# Shaping a minibinder against a DUF4242 protein

The target is a DUF4242 domain-containing protein from Alphaproteobacteria, or possibly one domain of it. Its binding site combines hydrophobic side chains on strands and loops with a neighbouring helical region rich in acidic residues.

Target sequence: MGEGSEMKHFMCTHSYLSGDAKENVVNELRESTDRDFFEFYQSDKARVLQHWAGKDEFFFCHWEAESADDIHELLSKAGADDVIITLANEMQRYITSHNIEDKKLVIPEDE

The starting binder is a helical miniprotein of 83 residues: MRTLREVYDSLSPFQRYEFDQMAAAALRAALFHKNKPNREEIGAAERRLVTAMLGAFFGFSEEEARSLAKQLFDEVDAEVRRQ

Every structure and every change in binding described here is computed rather than measured. Each step mutates the template, meaning the best design so far, and is compared with it.

## 1. What does A56K do?

Binder A56, on helix 3, has no steady contact with the target. Lysine here is predicted to be beneficial, and A56K joins the template. K56 forms a salt bridge with target D56 and rests against target F58, which binder F57 now touches too. Lysine probably suits this spot because it offers a charged tip to the acid and a hydrocarbon stem to the ring.

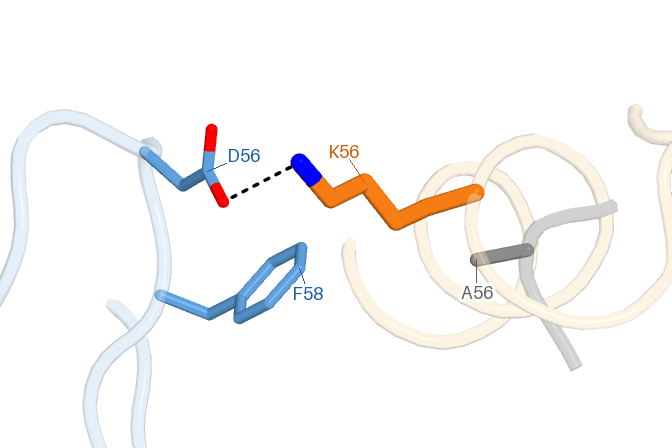
A56K beside target D56 and F58, with the old side chain in gray, the new one in orange and target residues in blue. Dashes in these pictures mark polar contacts in a single prediction; only those that persist from model to model count as bonds in the text.

## 2. How does E41I fare?

Binder E41, on helix 3, lies against target L17. The isoleucine variant scores below the template. I41 still touches L17, but binder H33 loses contact with target H72, and binder F57 with target F58. Extra hydrophobicity apparently adds little here, though the local contacts do not explain those distant losses.

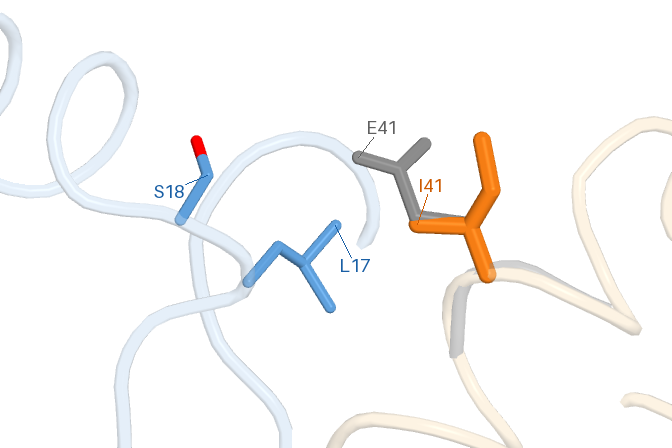
E41I with target L17 and S18.

## 3. What happens with I42K and R47Q?

On binder helix 3, I42 sits against target I85, while R47 has no steady partner. The pair is predicted to be deleterious. K42 touches target D81 and I85 and hydrogen-bonds to the backbone of D81 and I84, while Q47 stays unengaged. However, binder K36 and N38 lose their bonds to D81, and binder H33 leaves target H72. The lysine may displace existing partners of D81, but neither mutation is tested alone.

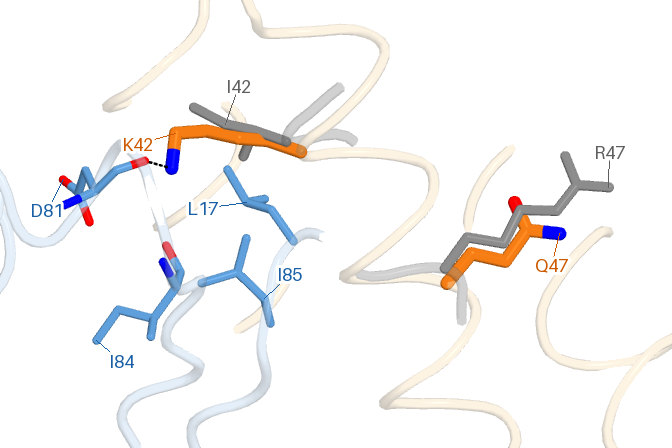
I42K and R47Q with target L17, D81, I84 and I85.

## 4. What about A25T with H33N?

Both positions are on binder helix 2. A25 nestles against target L87 and A88, and H33 touches target H72 and hydrogen-bonds to D81. This variant scores far below the template. It cannot be placed reliably on the target, so there are no new contacts to read. Crowding at position 25, a lost bond at 33, or both could be responsible.

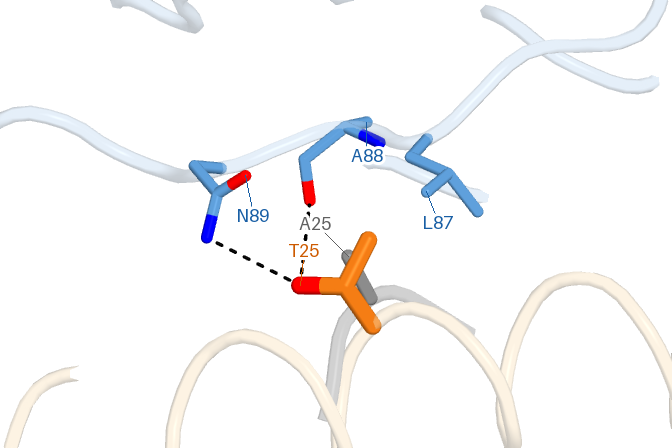
A25T with target L87, A88 and N89.

## 5. What does D9E change?

Binder D9 is on helix 1 and makes no lasting target contact. The mutation is predicted to be neutral, and the template keeps D9. Glutamate finds no partner either, and keeping the same charge away from the interface probably changes little.

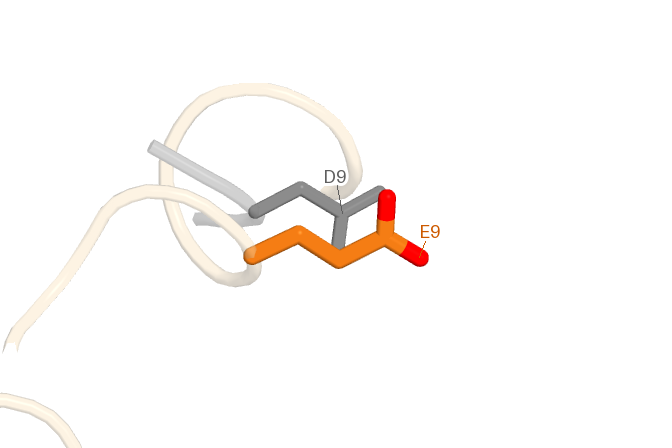
D9E, with no target residue near enough to be drawn.

## 6. How does A25V compare?

This step changes only binder A25, the alanine against target L87 and A88. Valine is predicted to be strongly deleterious. It keeps both neighbours and adds target N89, but binder L49 and A52 come away from target F58, and binder K56 loses its salt bridge. The branched side chain may act as a wedge, gaining contact locally while lifting helix 3 elsewhere.

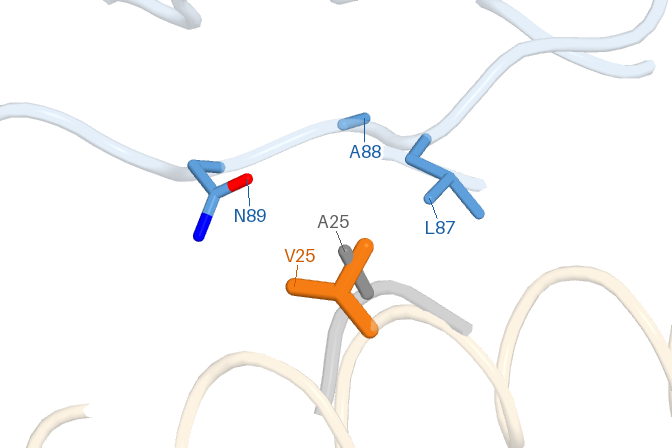
A25V beside target L87, A88 and N89.

## 7. What do R28D and R47Q do together?

Binder R28, on helix 2, forms a salt bridge with target D69, whereas binder R47 has no steady contact. The pair scores above the template, and both mutations are carried forward alongside A56K. D28 hydrogen-bonds to target H72, and Q47 remains free. Binder H33 no longer leans on H72, nor binder K56 on target F58.

The contacts do not readily explain the gain, since D28 puts a negative charge near the acidic D69. The bond to H72 may outweigh that cost, but the credit belongs to the pair.

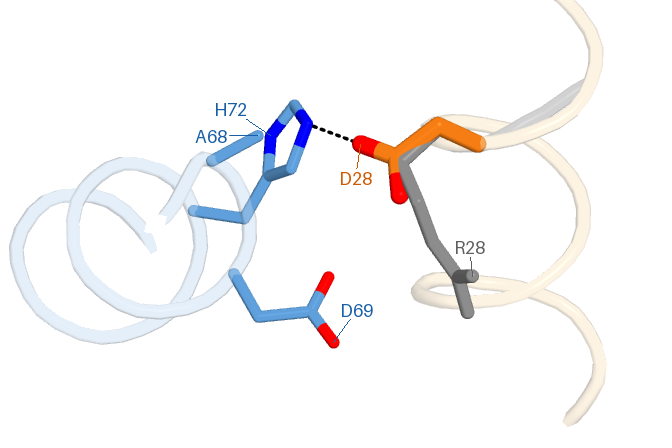
R28D with target A68, D69 and H72.

## 8. What is the effect of H33Y?

In the new template, binder H33 hydrogen-bonds to target D81. With tyrosine, the design scores far below the template. Y33 retains the bond and also presses against D81, while binder E41 loses touch with target L17. The larger ring may shift the binder, although these modest changes hardly account for so large a drop.

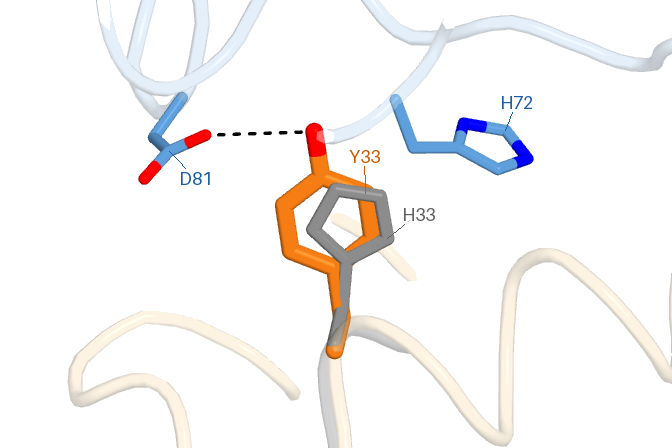
H33Y with target H72 and D81.

## 9. How does F32N fare?

Binder F32, on helix 2, lies across target H72, E73 and S76. Asparagine is predicted to be strongly deleterious. N32 reaches only H72, binder A25 loses target A88, and binder H33 loses its bond to target D81, although binder Q21 gains a backbone hydrogen bond to target N89. The phenyl ring probably covers this target helix in a way a small polar group cannot.

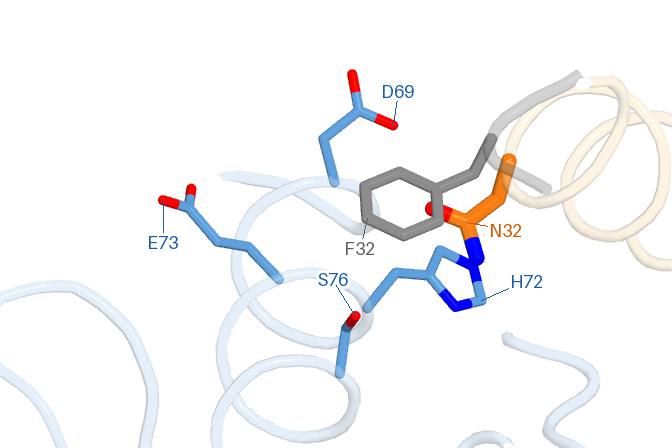
F32N with target D69, H72, E73 and S76.

## 10. What does L49R do?

From helix 3, binder L49 contacts target T13, S15, F58, I85 and L87. The arginine variant scores far below the template, and no dependable binding arrangement emerges. The likely cause is a long, charged side chain forced into a largely hydrophobic patch at the centre of the interface.

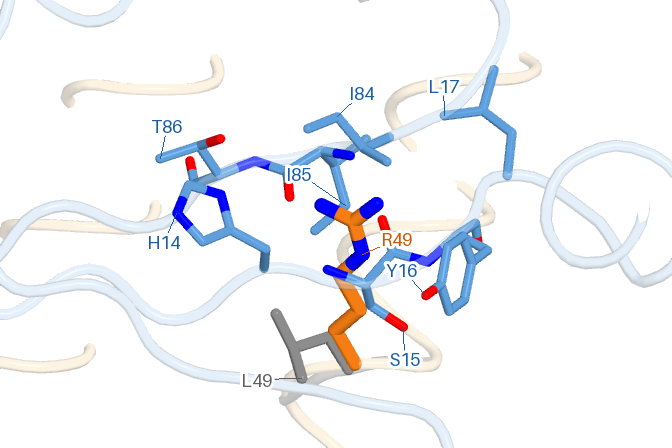
L49R, laid onto the earlier design's pose, with target residues including H14, S15, Y16, I85 and T86.

## 11. What about F57Y?

Binder F57, on helix 3, meets the rings of target F58 and F60. Adding a hydroxyl is predicted to be deleterious. Y57 only grazes those rings, suggesting that this aromatic cluster prefers a wholly nonpolar partner.

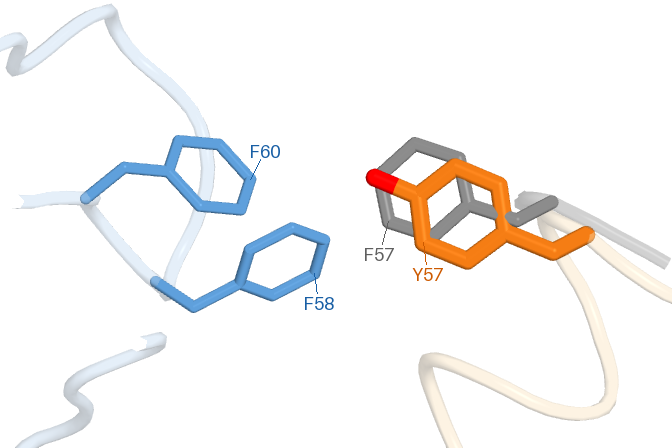
F57Y beside target F58 and F60.

## 12. What happens with A25T and E41D?

Binder A25 rests on target L87 and A88, and binder E41 on target L17. Together the mutations score far below the template, leaving the binder's placement uncertain. Threonine branches like valine, so crowding at position 25 is plausible, though the shorter acid at 41 may contribute.

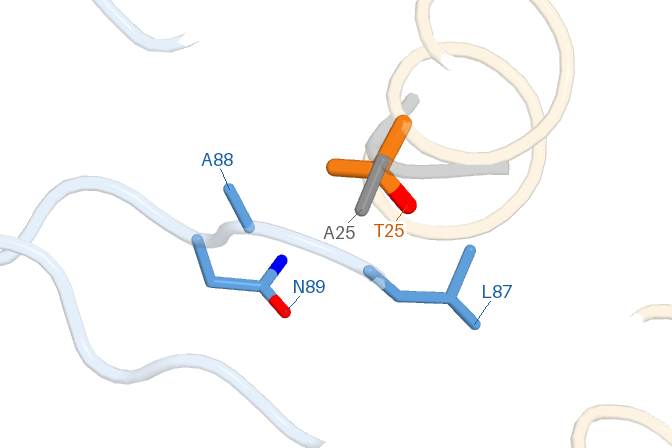
A25T alongside target L87, A88 and N89.

## 13. How do N38M and E41L compare?

Binder N38, in the loop between helices 2 and 3, hydrogen-bonds to the backbone of target D81, and binder E41 touches target L17. The combination is predicted to be strongly deleterious. M38 merely brushes target L17 and D82, and L41 scarcely reaches L17. Target F58 regains binder K56 but loses binder F57, and binder Q21 gains its backbone bond to target N89. Losing the loop's hydrogen bond may matter, but the two mutations cannot be separated here.

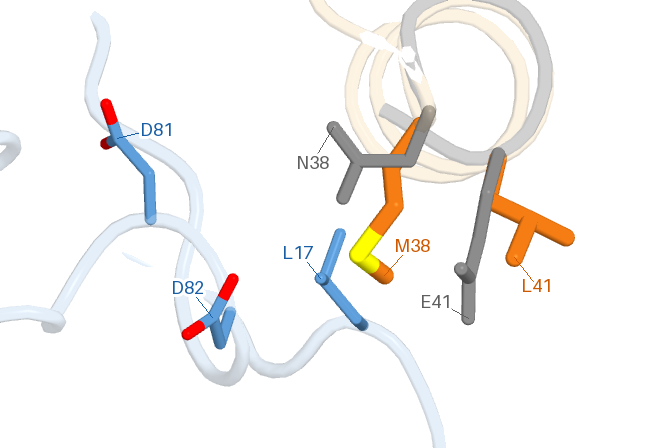
N38M and E41L with target L17, D81 and D82.

## 14. What is the effect of A25K?

Lysine replaces the binder alanine facing target L87 and A88. The result scores far below the template, and the complex cannot be modelled with confidence. A spot that seems too tight for valine probably has no room for a long, charged chain.

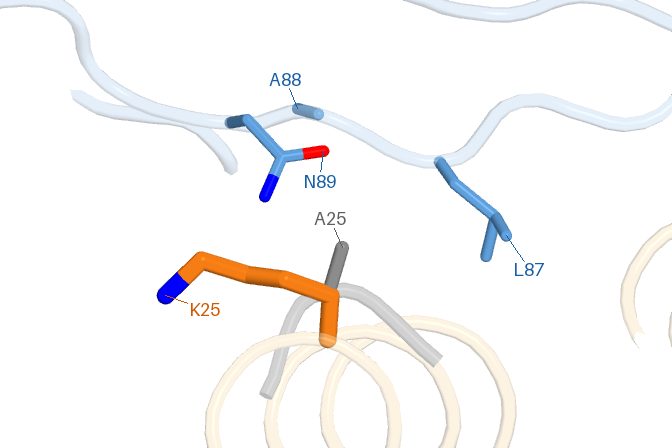
A25K with target L87, A88 and N89.

## 15. What does A45K change?

Binder A45, on helix 3, is tucked against target L17 and I85. This mutation is predicted to be strongly deleterious, with no reliable docking arrangement. A methyl group likely fits between these hydrophobic neighbours, where lysine would add bulk and bury a charge.

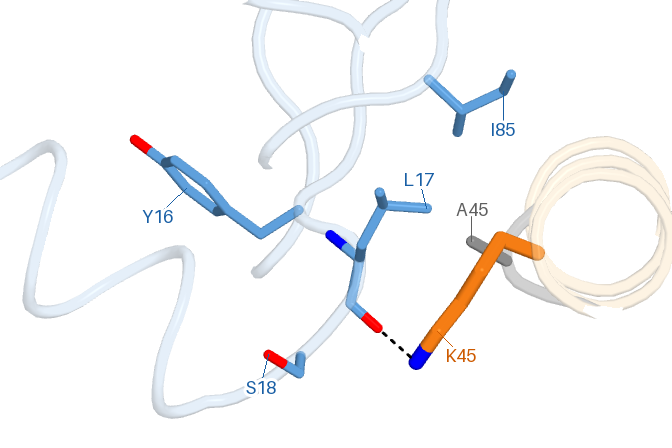
A45K with target Y16, L17, S18 and I85.

## 16. What do N38L and K56M do together?

Binder N38 bonds to the backbone of target D81, while binder K56 lies against target D56 in a salt bridge. The pair scores far below the template. L38 now touches target D82, M56 touches target F58, and binder E46 reaches target L87. Meanwhile, binder A25 leaves target L87 and A88, and binder E41 leaves target L17. The lost polar bonds may have held the binder in register, though the share of each is unknown.

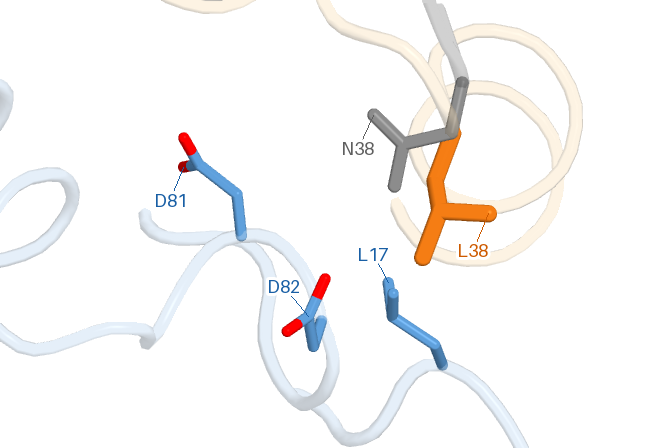
N38L with target L17, D81 and D82.

## 17. What about Q21S with A52L?

Binder Q21, on helix 2, skims target N89 and E90, and binder A52, on helix 3, sits against target F58. These mutations are predicted to be deleterious together. S21 hydrogen-bonds to N89 through both backbone and side chain, and binder K56 regains F58, but L52 makes only glancing contact with target E57 and F58. A poorly fitting leucine may outweigh whatever serine adds.

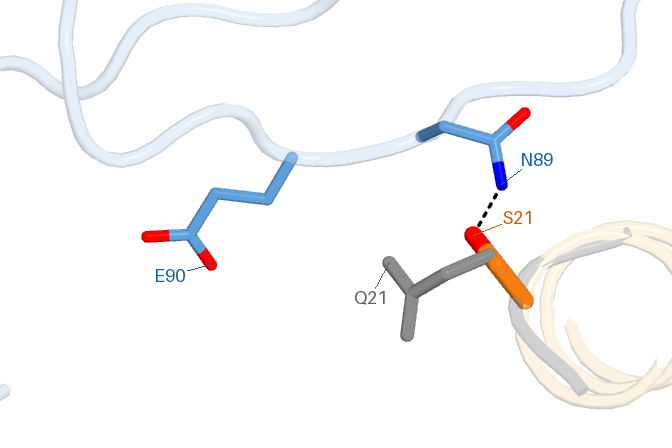
Q21S beside target N89 and E90.

## 18. How do A25M and D28Y fare?

Binder A25 contacts target L87 and A88, and binder D28 bonds to target H72 close to D69. The variant scores far below the template and has no trustworthy position on the target. This fits the other enlargements of A25, although tyrosine could also disrupt the bond to H72.

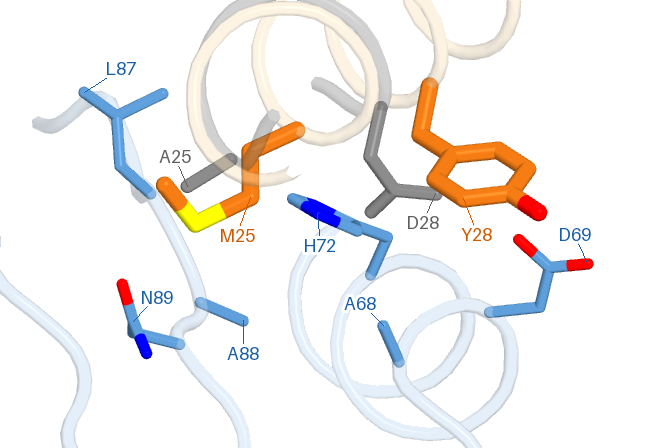
A25M and D28Y with target A68, D69, H72, L87, A88 and N89.

## 19. What does E46I do?

Binder E46, on helix 3, leans on target I85. Isoleucine scores below the template. I46 keeps that contact, binder Q21 gains its backbone bond to target N89, and binder K56 touches target F58, but binder A25 loses target A88. These mixed changes offer no clear reason for the decline.

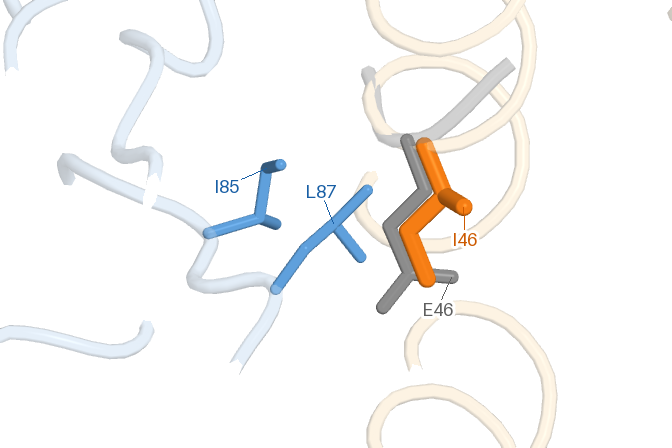
E46I with target I85 and L87.

## What this target wants from a binder

The best design carries R28D, R47Q and A56K. It scores far above the starting binder, and its interface is predicted with confidence.

Final sequence: MRTLREVYDSLSPFQRYEFDQMAAAALDAALFHKNKPNREEIGAAEQRLVTAMLGKFFGFSEEEARSLAKQLFDEVDAEVRRQ

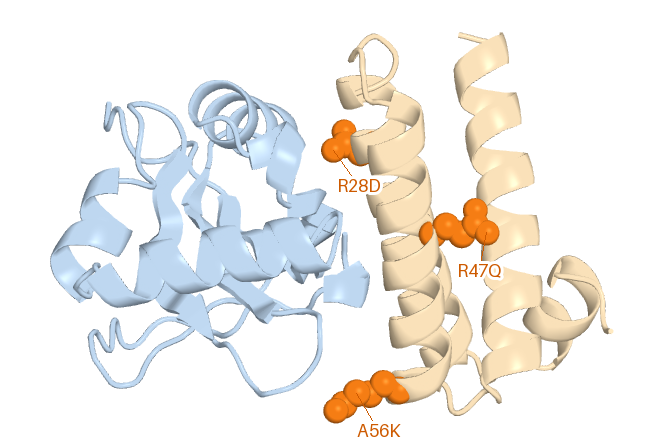
The final complex, with the target in pale blue, the binder in pale orange and side chains that differ from the start as orange spheres.

The predictions favor a closely fitted, nonpolar interface: binder L49 on the target's strands, F32 across the helix bearing target H72, and F57 against target F58 and F60. Binder positions 25 and 45 are best left as alanine, and possibly 52 as well. Every variant that enlarges A25 scores far lower.

Around that centre, the predictions favor polar partners. Binder K56 pairs with target D56, and binder H33, K36 and N38 gather around target D81. Binder D28 bonds to target H72, though its predicted benefit is seen only together with Q47.

The changes to avoid are added bulk at the interface alanines, a charge at binder position 45 or 49, more polar replacements for F32 or F57, and disturbance of the network around target D81. Nor do the predictions reward making binder E41 or E46 hydrophobic, even though each touches a hydrophobic target residue.